The target is a NUDIX hydrolase from Bacillaceae, or possibly one domain of it. Enzymes of this family typically cleave nucleoside diphosphates linked to another group.

Target sequence: MVWKINSTTEKKVDRFGITIDKVVLPDGEEITFSFLHFAKGVCILPITEDHEVVVLKQYRHAIKSWQWELPAGAIDHEDQAPIDVAKKELEEETGYTAEHWLDLGSFYPSPGSTSEEIFLFAAAGLRPSVQKLENSEQIELHTISMEELKNLVKNGEFKHGAGLAAILRYKFITD

The starting design is a 64-residue minibinder: MSELDKIKAKNLRVQIDNAKRLLKKGKASKKRAEEDLKVLGKIIMKQFPEDSPIVKYYFKKIKE

Predicted complex (target, then binder):
């Protein structure tokens, strides 16, 4: 049974929105439930002609470390189709366009705390184009074998949640 | 050269190397690899001075 919302307060810190709802539970109890509002996102598994994967090593200030990631980005406007954003993000972050796209569905990274939803794709038929990095984007491009990617996942070195979701979906859909 | 330019050049070396590997994979892949190297050459020459390390790397790799 859906909770009744009595009131909503919204607060912003930079690009982060916090929604604070006063809700009525099915038994009539009123509680406060707060969550982070995130824009939707995309994540792309780019596969080369040699069946290798284009991956990023990217600096993430929130954890102050370099991380193995798949190309990913935010859907800045609700009327943008996820596939169109994925094509743009792939090109900008990797310098590749792709001729073939496979929709891998979406997932919720942390629905107990945030509204974030991320749409997942595999991309093939990669062709070189212009990489366009923002000054805040420290992105190193790598091409690794599927076996090397599997090992990074198995040993816990690949920690990108959307990337793990894309890899898993790809494996199950194409098995 | 800026730090961002150094990162971009490093990433272009990866793209050149990927195209070179594709060049070695047979007749159909050879045509695709040659097209990719041509595109990369245009990108590199537009973004970097002719005497830059990445331009030198590109011309070295296409002659191999």
């Amino acid at each position: 049974m859906v909770w009744k919302i009595n009131s909503t307060t919204e607060k912003k810190v930079d690009r982060f929105g916090i929604t604070i709802d006063k809700v009525v539970l099915p038994d009539g109890e009123e509680i406060t439930f707060s969550f982070l509002h995130f824009a939707k996102g995309v994540c792309i598994l780019p596969i080369t002609e040699d069946h290798e994967v284009v991956v990023l090593k990217q600096y993430r200030h929130a954890i102050k470390s370099w991380q193995w990631e798949l190309p990913a980005g935010a859907i800045d406007h609700e009327d943008q189709a996820p596939i169109d954003v994925a094509k743009k993000e792939l090109e900008e972050e990797t310098g590749y366009t792709a001729e073939h796209w496979l929709d891998l569905g979406s997932f919720y990274p942390s629905p107990g705390s945030t509204s974030e939803e991320i749409f997942l794709f595999a991309a093939a038929g990669l062709r070189p184009s212009v990489q366009k990095l923002e000054n805040s984007e420290q992105i190193e491009l790598h091409t690794i074998s599927m076996e090397e990617l599997k090992n990074l996942v198995k040993n816990g070195e690949f920690k990108h949640g959307a990337g793990l979701a894309a890899i898993l979906r790809y494996k199950f859909i194409t098995d | 050269m800026s730090e961002l330019d150094k990162i971009k050049a490093k990433n272009l070396r990866v793209q050149i190397d990927n195209a070179k590997r594709l060049l070695k994979k047979g007749k159909a892949s050879k045509k695709r690899a040659e097209e990719d190297l041509k595109v990369l050459g245009k990108i590199i020459m537009k973004q970097f001075p002719e005497d830059s390390p990445i331009v030198k790397y590109y011309f070295k790799k296409i002659k191999e």

The site consists mostly of strands and loops. It includes the target's acidic Glu49, Asp50 and Glu52, the stretch from Leu126 to Thr143, and Gly95 and Tyr96. The binder meets it with two helices.

Every structure and effect on binding described here comes from computation, not experiment. Each step makes replacements in the current lead, the best binder design so far, and is judged against it.

## Step 1: position 5

How does Asp5→Glu alter the way the binder recognises the target?

Prediction: recognition is essentially unchanged. Neither acid keeps a lasting contact with the target from this spot in the first helix. The starting design remains the lead.

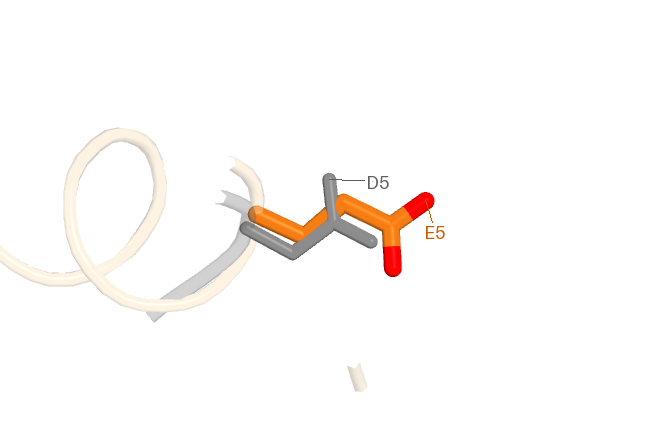
Asp5→Glu has no target residue near enough to draw; close-ups show the old side chain in gray, the new in orange and target residues in blue. The close-ups each come from a single predicted structure, whose polar contacts are dashed; only those that persist from model to model count as bonds in the text.

## Step 2: positions 19 and 35

Is there any binding benefit from Ala19→Val with Glu35→Asn?

Prediction: yes, there is a benefit. Position 19 has no stable target contact either way. In the second helix, Glu35 forms a salt bridge with the target's Arg127, which Asn35 only grazes. The binder's Arg32 gains a hydrogen bond to the target's Leu126 backbone but loses a salt bridge to Glu99. Binder Leu22 gains contact with Asp50, while Val39 leaves Pro128.

These shifts do not clearly explain the gain, and neither replacement can be credited alone. Both are carried forward.

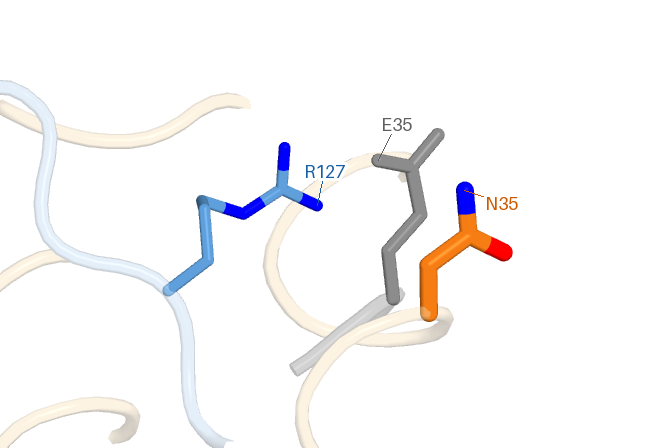
Glu35→Asn beside the target's Arg127.

## Step 3: position 18

True or false: Asn18→Asp weakens binding.

Prediction: false, binding strengthens. Both side chains reach from the first helix to hydrogen-bond with the target's Tyr96 and Thr143 and rest against Thr143. The partners are the same, but a charged carboxylate may accept stronger bonds from their hydroxyls than an amide does. Asp18 joins the lead.

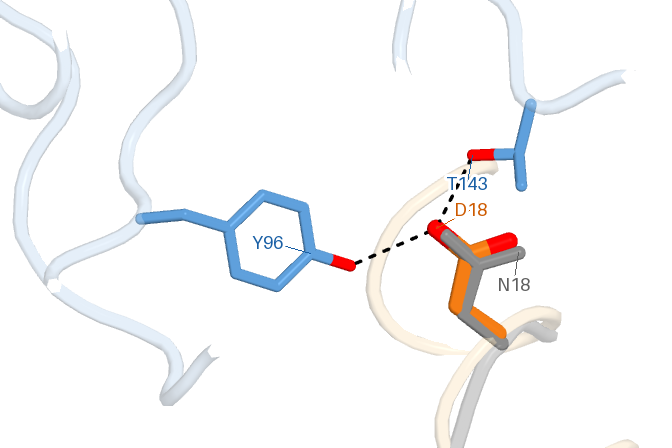
Asn18→Asp with the target's Tyr96 and Thr143.

## Step 4: position 27

Could you say whether Lys27→Arg is favourable for binding?

Prediction: it is neutral. Both residues lie against the target's Glu49 and Asp50 from the loop between the binder's helices. Arginine adds a salt bridge to Asp50, perhaps too exposed to water to count for much. The lead keeps Lys27.

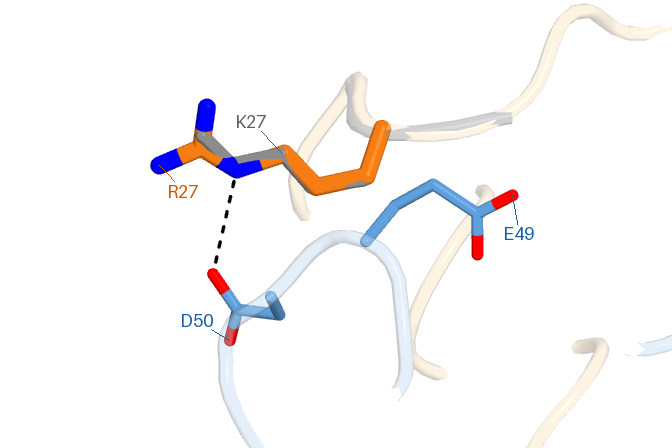
Lys27→Arg with the target's Glu49 and Asp50.

## Step 5: position 40

Which binds more tightly, the Leu40→Lys variant or the current lead?

Prediction: the lead, by a wide margin. Leu40, in the second helix, sits against the target's Pro128. Lysine retains that contact and adds a hydrogen bond to the Ser129 backbone, while binder Gln15 gains contacts with Thr94 and Leu141. The likely cost is placing a charge against a nonpolar ring, where it must shed water. Leu40 stays.

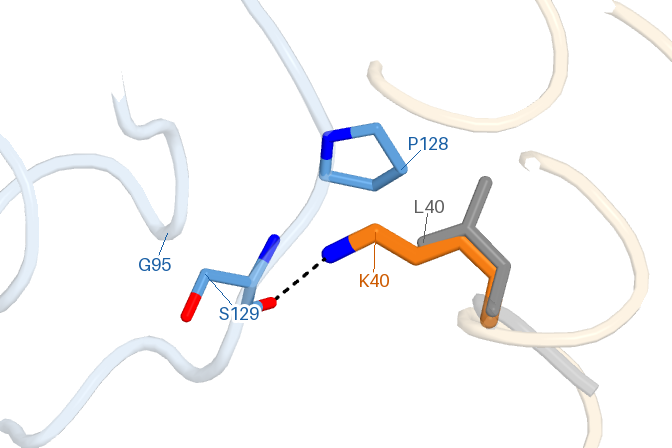
Leu40→Lys near the target's Gly95, Pro128 and Ser129.

## Step 6: positions 4 and 32

How do Leu4→Asn and Arg32→Val together affect recognition?

Prediction: it hardly changes. Leu4 touches the target's Leu133, whereas Asn4 just brushes Asn135. Val32 gives up arginine's salt bridge to the target's Glu49 and hydrogen bond to Leu126, but also removes a positive charge from beside Arg127. Losses and relief may cancel, though the pairing hides each contribution. Neither replacement is kept.

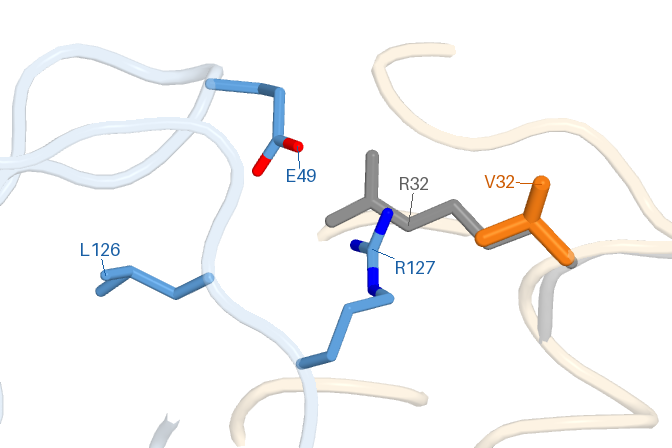
Arg32→Val near the target's Glu49, Leu126 and Arg127.

## Step 7: positions 15 and 36

Does binding benefit from Gln15→Glu with Asp36→Lys?

Prediction: no, the pair is a severe liability. The variant cannot be placed reliably on the target, so its contacts are unknown. In the lead, Gln15 hydrogen-bonds to the target's Gly95 backbone and leans on Tyr96, while Asp36 forms a salt bridge with Arg127 and touches Pro128.

Glutamate cannot donate a hydrogen bond as glutamine does, and lysine would face a like charge. Either could be responsible, and both are dropped.

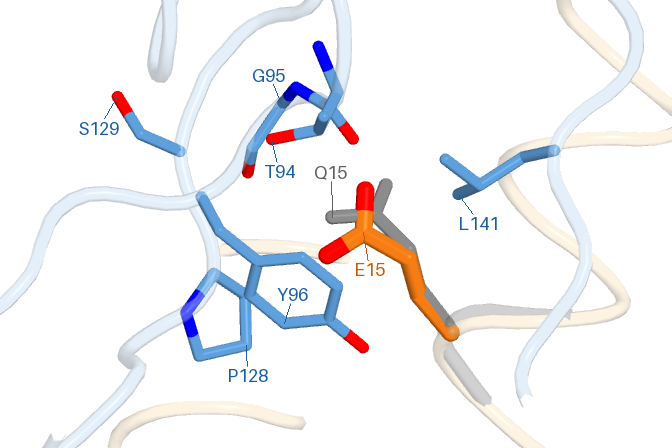
Gln15→Glu, with the variant laid onto the lead's pose, near the target's Gly95, Tyr96 and Leu141.

## Step 8: positions 15 and 22

True or false: Gln15→Arg with Leu22→Lys makes a weaker binder.

Prediction: true, and much weaker. Arg15 keeps glutamine's partners and also reaches the target's Ser129 backbone and Leu141. Lys22 touches the target's Asp50 as leucine does, but brings its charge close to Arg127.

Along the binder's first helix, Val14 loses Leu141, Asp18 loses its bond to Tyr96, and Arg21 loses packing against Glu52. The new residues may unseat this helix. The lead stands.

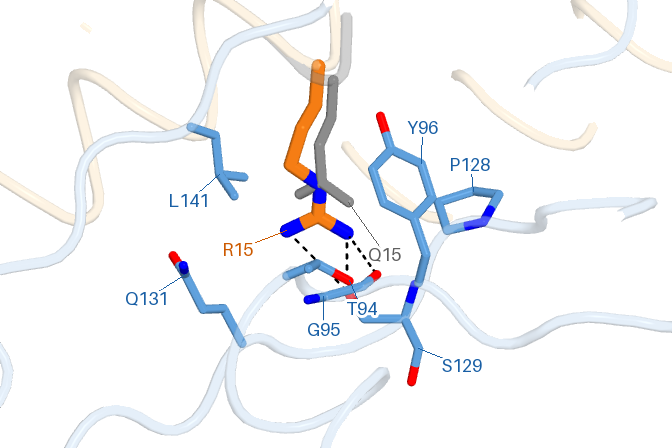
Gln15→Arg among the target's Gly95, Tyr96, Ser129 and Leu141.

## Step 9: position 40

Would you call Leu40→Asn a favourable change?

Prediction: no, it is unfavourable. The smaller, polar asparagine scarcely reaches the target's Pro128, which leucine covers. Taken with the lysine result, this suggests that the proline needs a nonpolar partner of sufficient size. Leucine is retained.

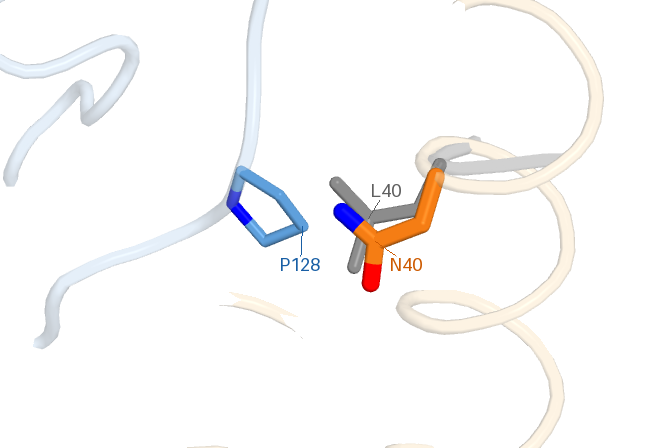
Leu40→Asn beside the target's Pro128.

## Step 10: positions 21 and 43

Does the lead or a variant with Arg21→Leu and Ile43→Leu bind more tightly?

Prediction: the lead does, by far. Leu43 lies against the target's Ser129 and Val130 just as isoleucine does. Leu21, however, loses arginine's salt bridge to the target's Glu52 and finds no other partner. The binder's Lys25 and Lys27 also lose contact with Asp50 and Glu49, respectively.

A loosened hold on the acidic patch is the likelier cause, although neither replacement is tested alone. Both are discarded.

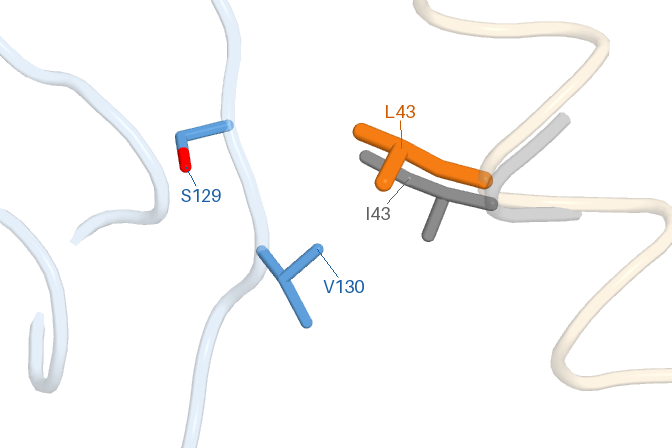
Ile43→Leu against the target's Ser129 and Val130.

## Step 11: position 11

What does Asn11→Leu do to recognition?

Prediction: recognition worsens sharply. From the first helix, Asn11 hydrogen-bonds to the target's Gln131 and to the backbone of Ile139 and Leu141. Leucine still touches Gln131 and Leu141 but makes none of these bonds. An amide both donates and accepts, which suits the edge of a strand, and leucine probably leaves those polar groups covered but unpaired. Asn11 stays.

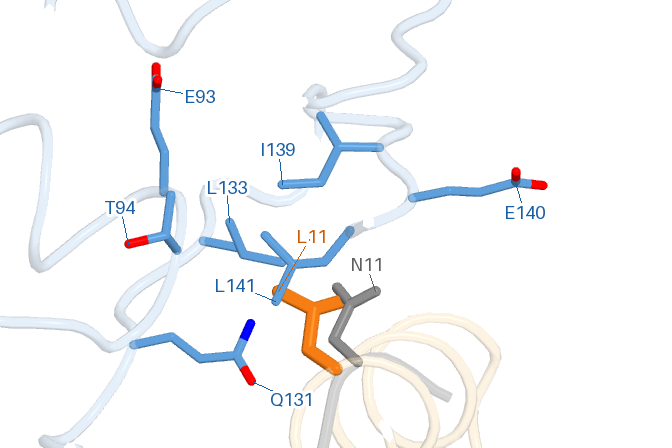
Asn11→Leu among the target's Gln131, Ile139, Glu140 and Leu141.

## Step 12: position 22

Is anything gained from Leu22→Lys alone?

Prediction: no, it is a liability. Lysine trades leucine's packing against the target's Asp50 for a salt bridge with Glu49. Binder Arg32 loses its bond to the Leu126 backbone and regains Glu99. Leucine's shape may matter more here than another charge. The setback is smaller than in step 8, suggesting that Arg15 adds harm there. The lead is unchanged.

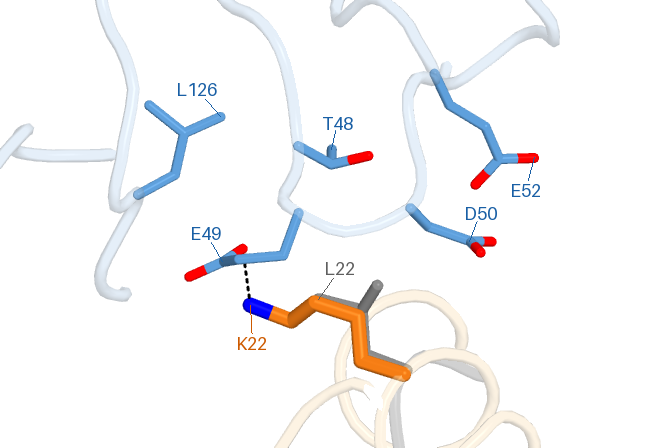
Leu22→Lys near the target's Glu49, Asp50 and Leu126.

## Step 13: position 43

True or false: Ile43→His weakens binding.

Prediction: false, binding barely shifts. Histidine keeps isoleucine's contact with the target's Val130 but not with Ser129. This spot in the second helix seems to accept a different shape and some polarity. The lead keeps Ile43.

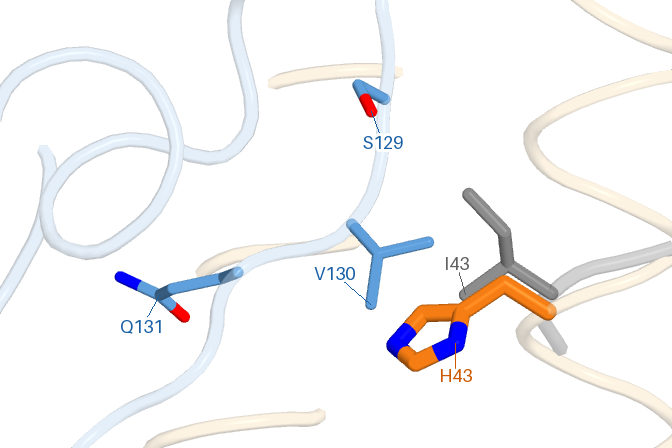
Ile43→His near the target's Ser129, Val130 and Gln131.

## Step 14: position 47

Is Gln47→Ser favourable for binding?

Prediction: it is neither favourable nor harmful. Gln47, further along the second helix, only skims the target's Val130, and serine makes no lasting contact. There is apparently little to lose, and the replacement is not adopted.

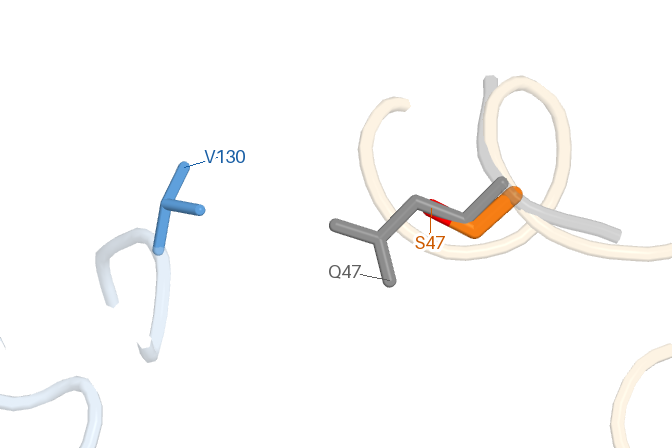
Gln47→Ser near the target's Val130.

## Step 15: positions 15 and 18

Compare the lead with a variant carrying Gln15→Arg and Asp18→Tyr: which binds more tightly?

Prediction: the lead does. Arg15 again extends to the target's Ser129 and Leu141. Tyr18 lies against the target's Thr48 and Tyr96 and bonds to the Glu49 backbone, but gives up aspartate's hydrogen bonds to Tyr96 and Thr143. Binder Lys27 also leaves the acidic patch. The larger side chains may disturb a close polar fit, though their effects cannot be separated. Neither is kept.

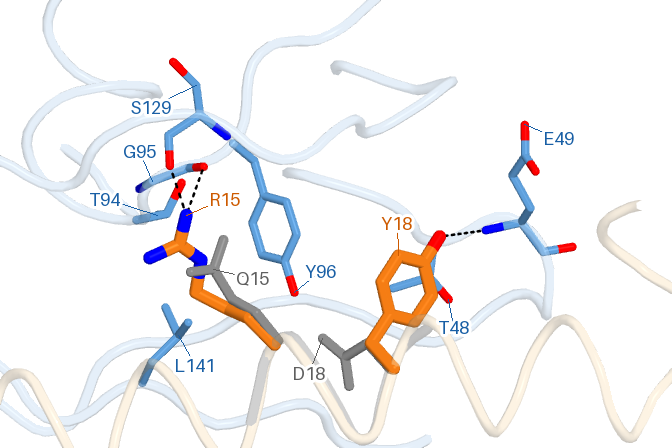
Gln15→Arg and Asp18→Tyr near the target's Thr48, Glu49, Tyr96, Ser129 and Leu141.

## Step 16: position 4

How does Leu4→Lys alter recognition?

Prediction: recognition stays about the same. Near the start of the first helix, packing against the target's Leu133 gives way to a hydrogen bond with Asn135. As step 6 also suggests, this position seems tolerant. Leu4 remains.

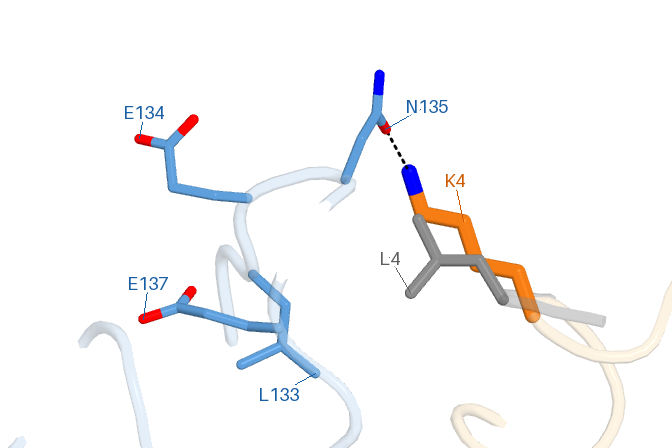
Leu4→Lys near the target's Leu133 and Asn135.

## What the target wants

The best design is the lead from step 3, carrying Asn18→Asp, Ala19→Val and Glu35→Asn. It is predicted to bind far better than the start, with a confidently modelled interface.

Final sequence: MSELDKIKAKNLRVQIDDVKRLLKKGKASKKRAENDLKVLGKIIMKQFPEDSPIVKYYFKKIKE

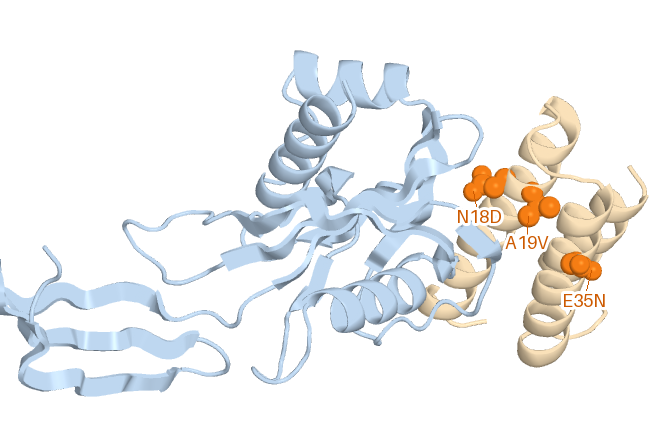
The final complex, with the target in pale blue, the binder in pale orange and the side chains that differ from the start as orange spheres.

The predictions favor short polar side chains along the binder's first helix: Asn11 for the target's Gln131 and strand backbone, and Asp18 for Tyr96 and Thr143. They also favor leucine at binder position 40, against Pro128, and at position 22, against Asp50.

Paired replacements give less certain support for keeping the binder's Gln15 at Gly95, Arg21 at Glu52 and Asp36 at Arg127. Binder positions 4, 5, 27, 43 and 47 appear to tolerate some variation.

The predictions argue against a nonpolar residue at position 11, a polar or charged one at 40, lysine at 22, and probably arginine at 15. An extra salt bridge or hydrogen bond is no reason by itself to expect tighter binding, especially when it costs a well-matched contact.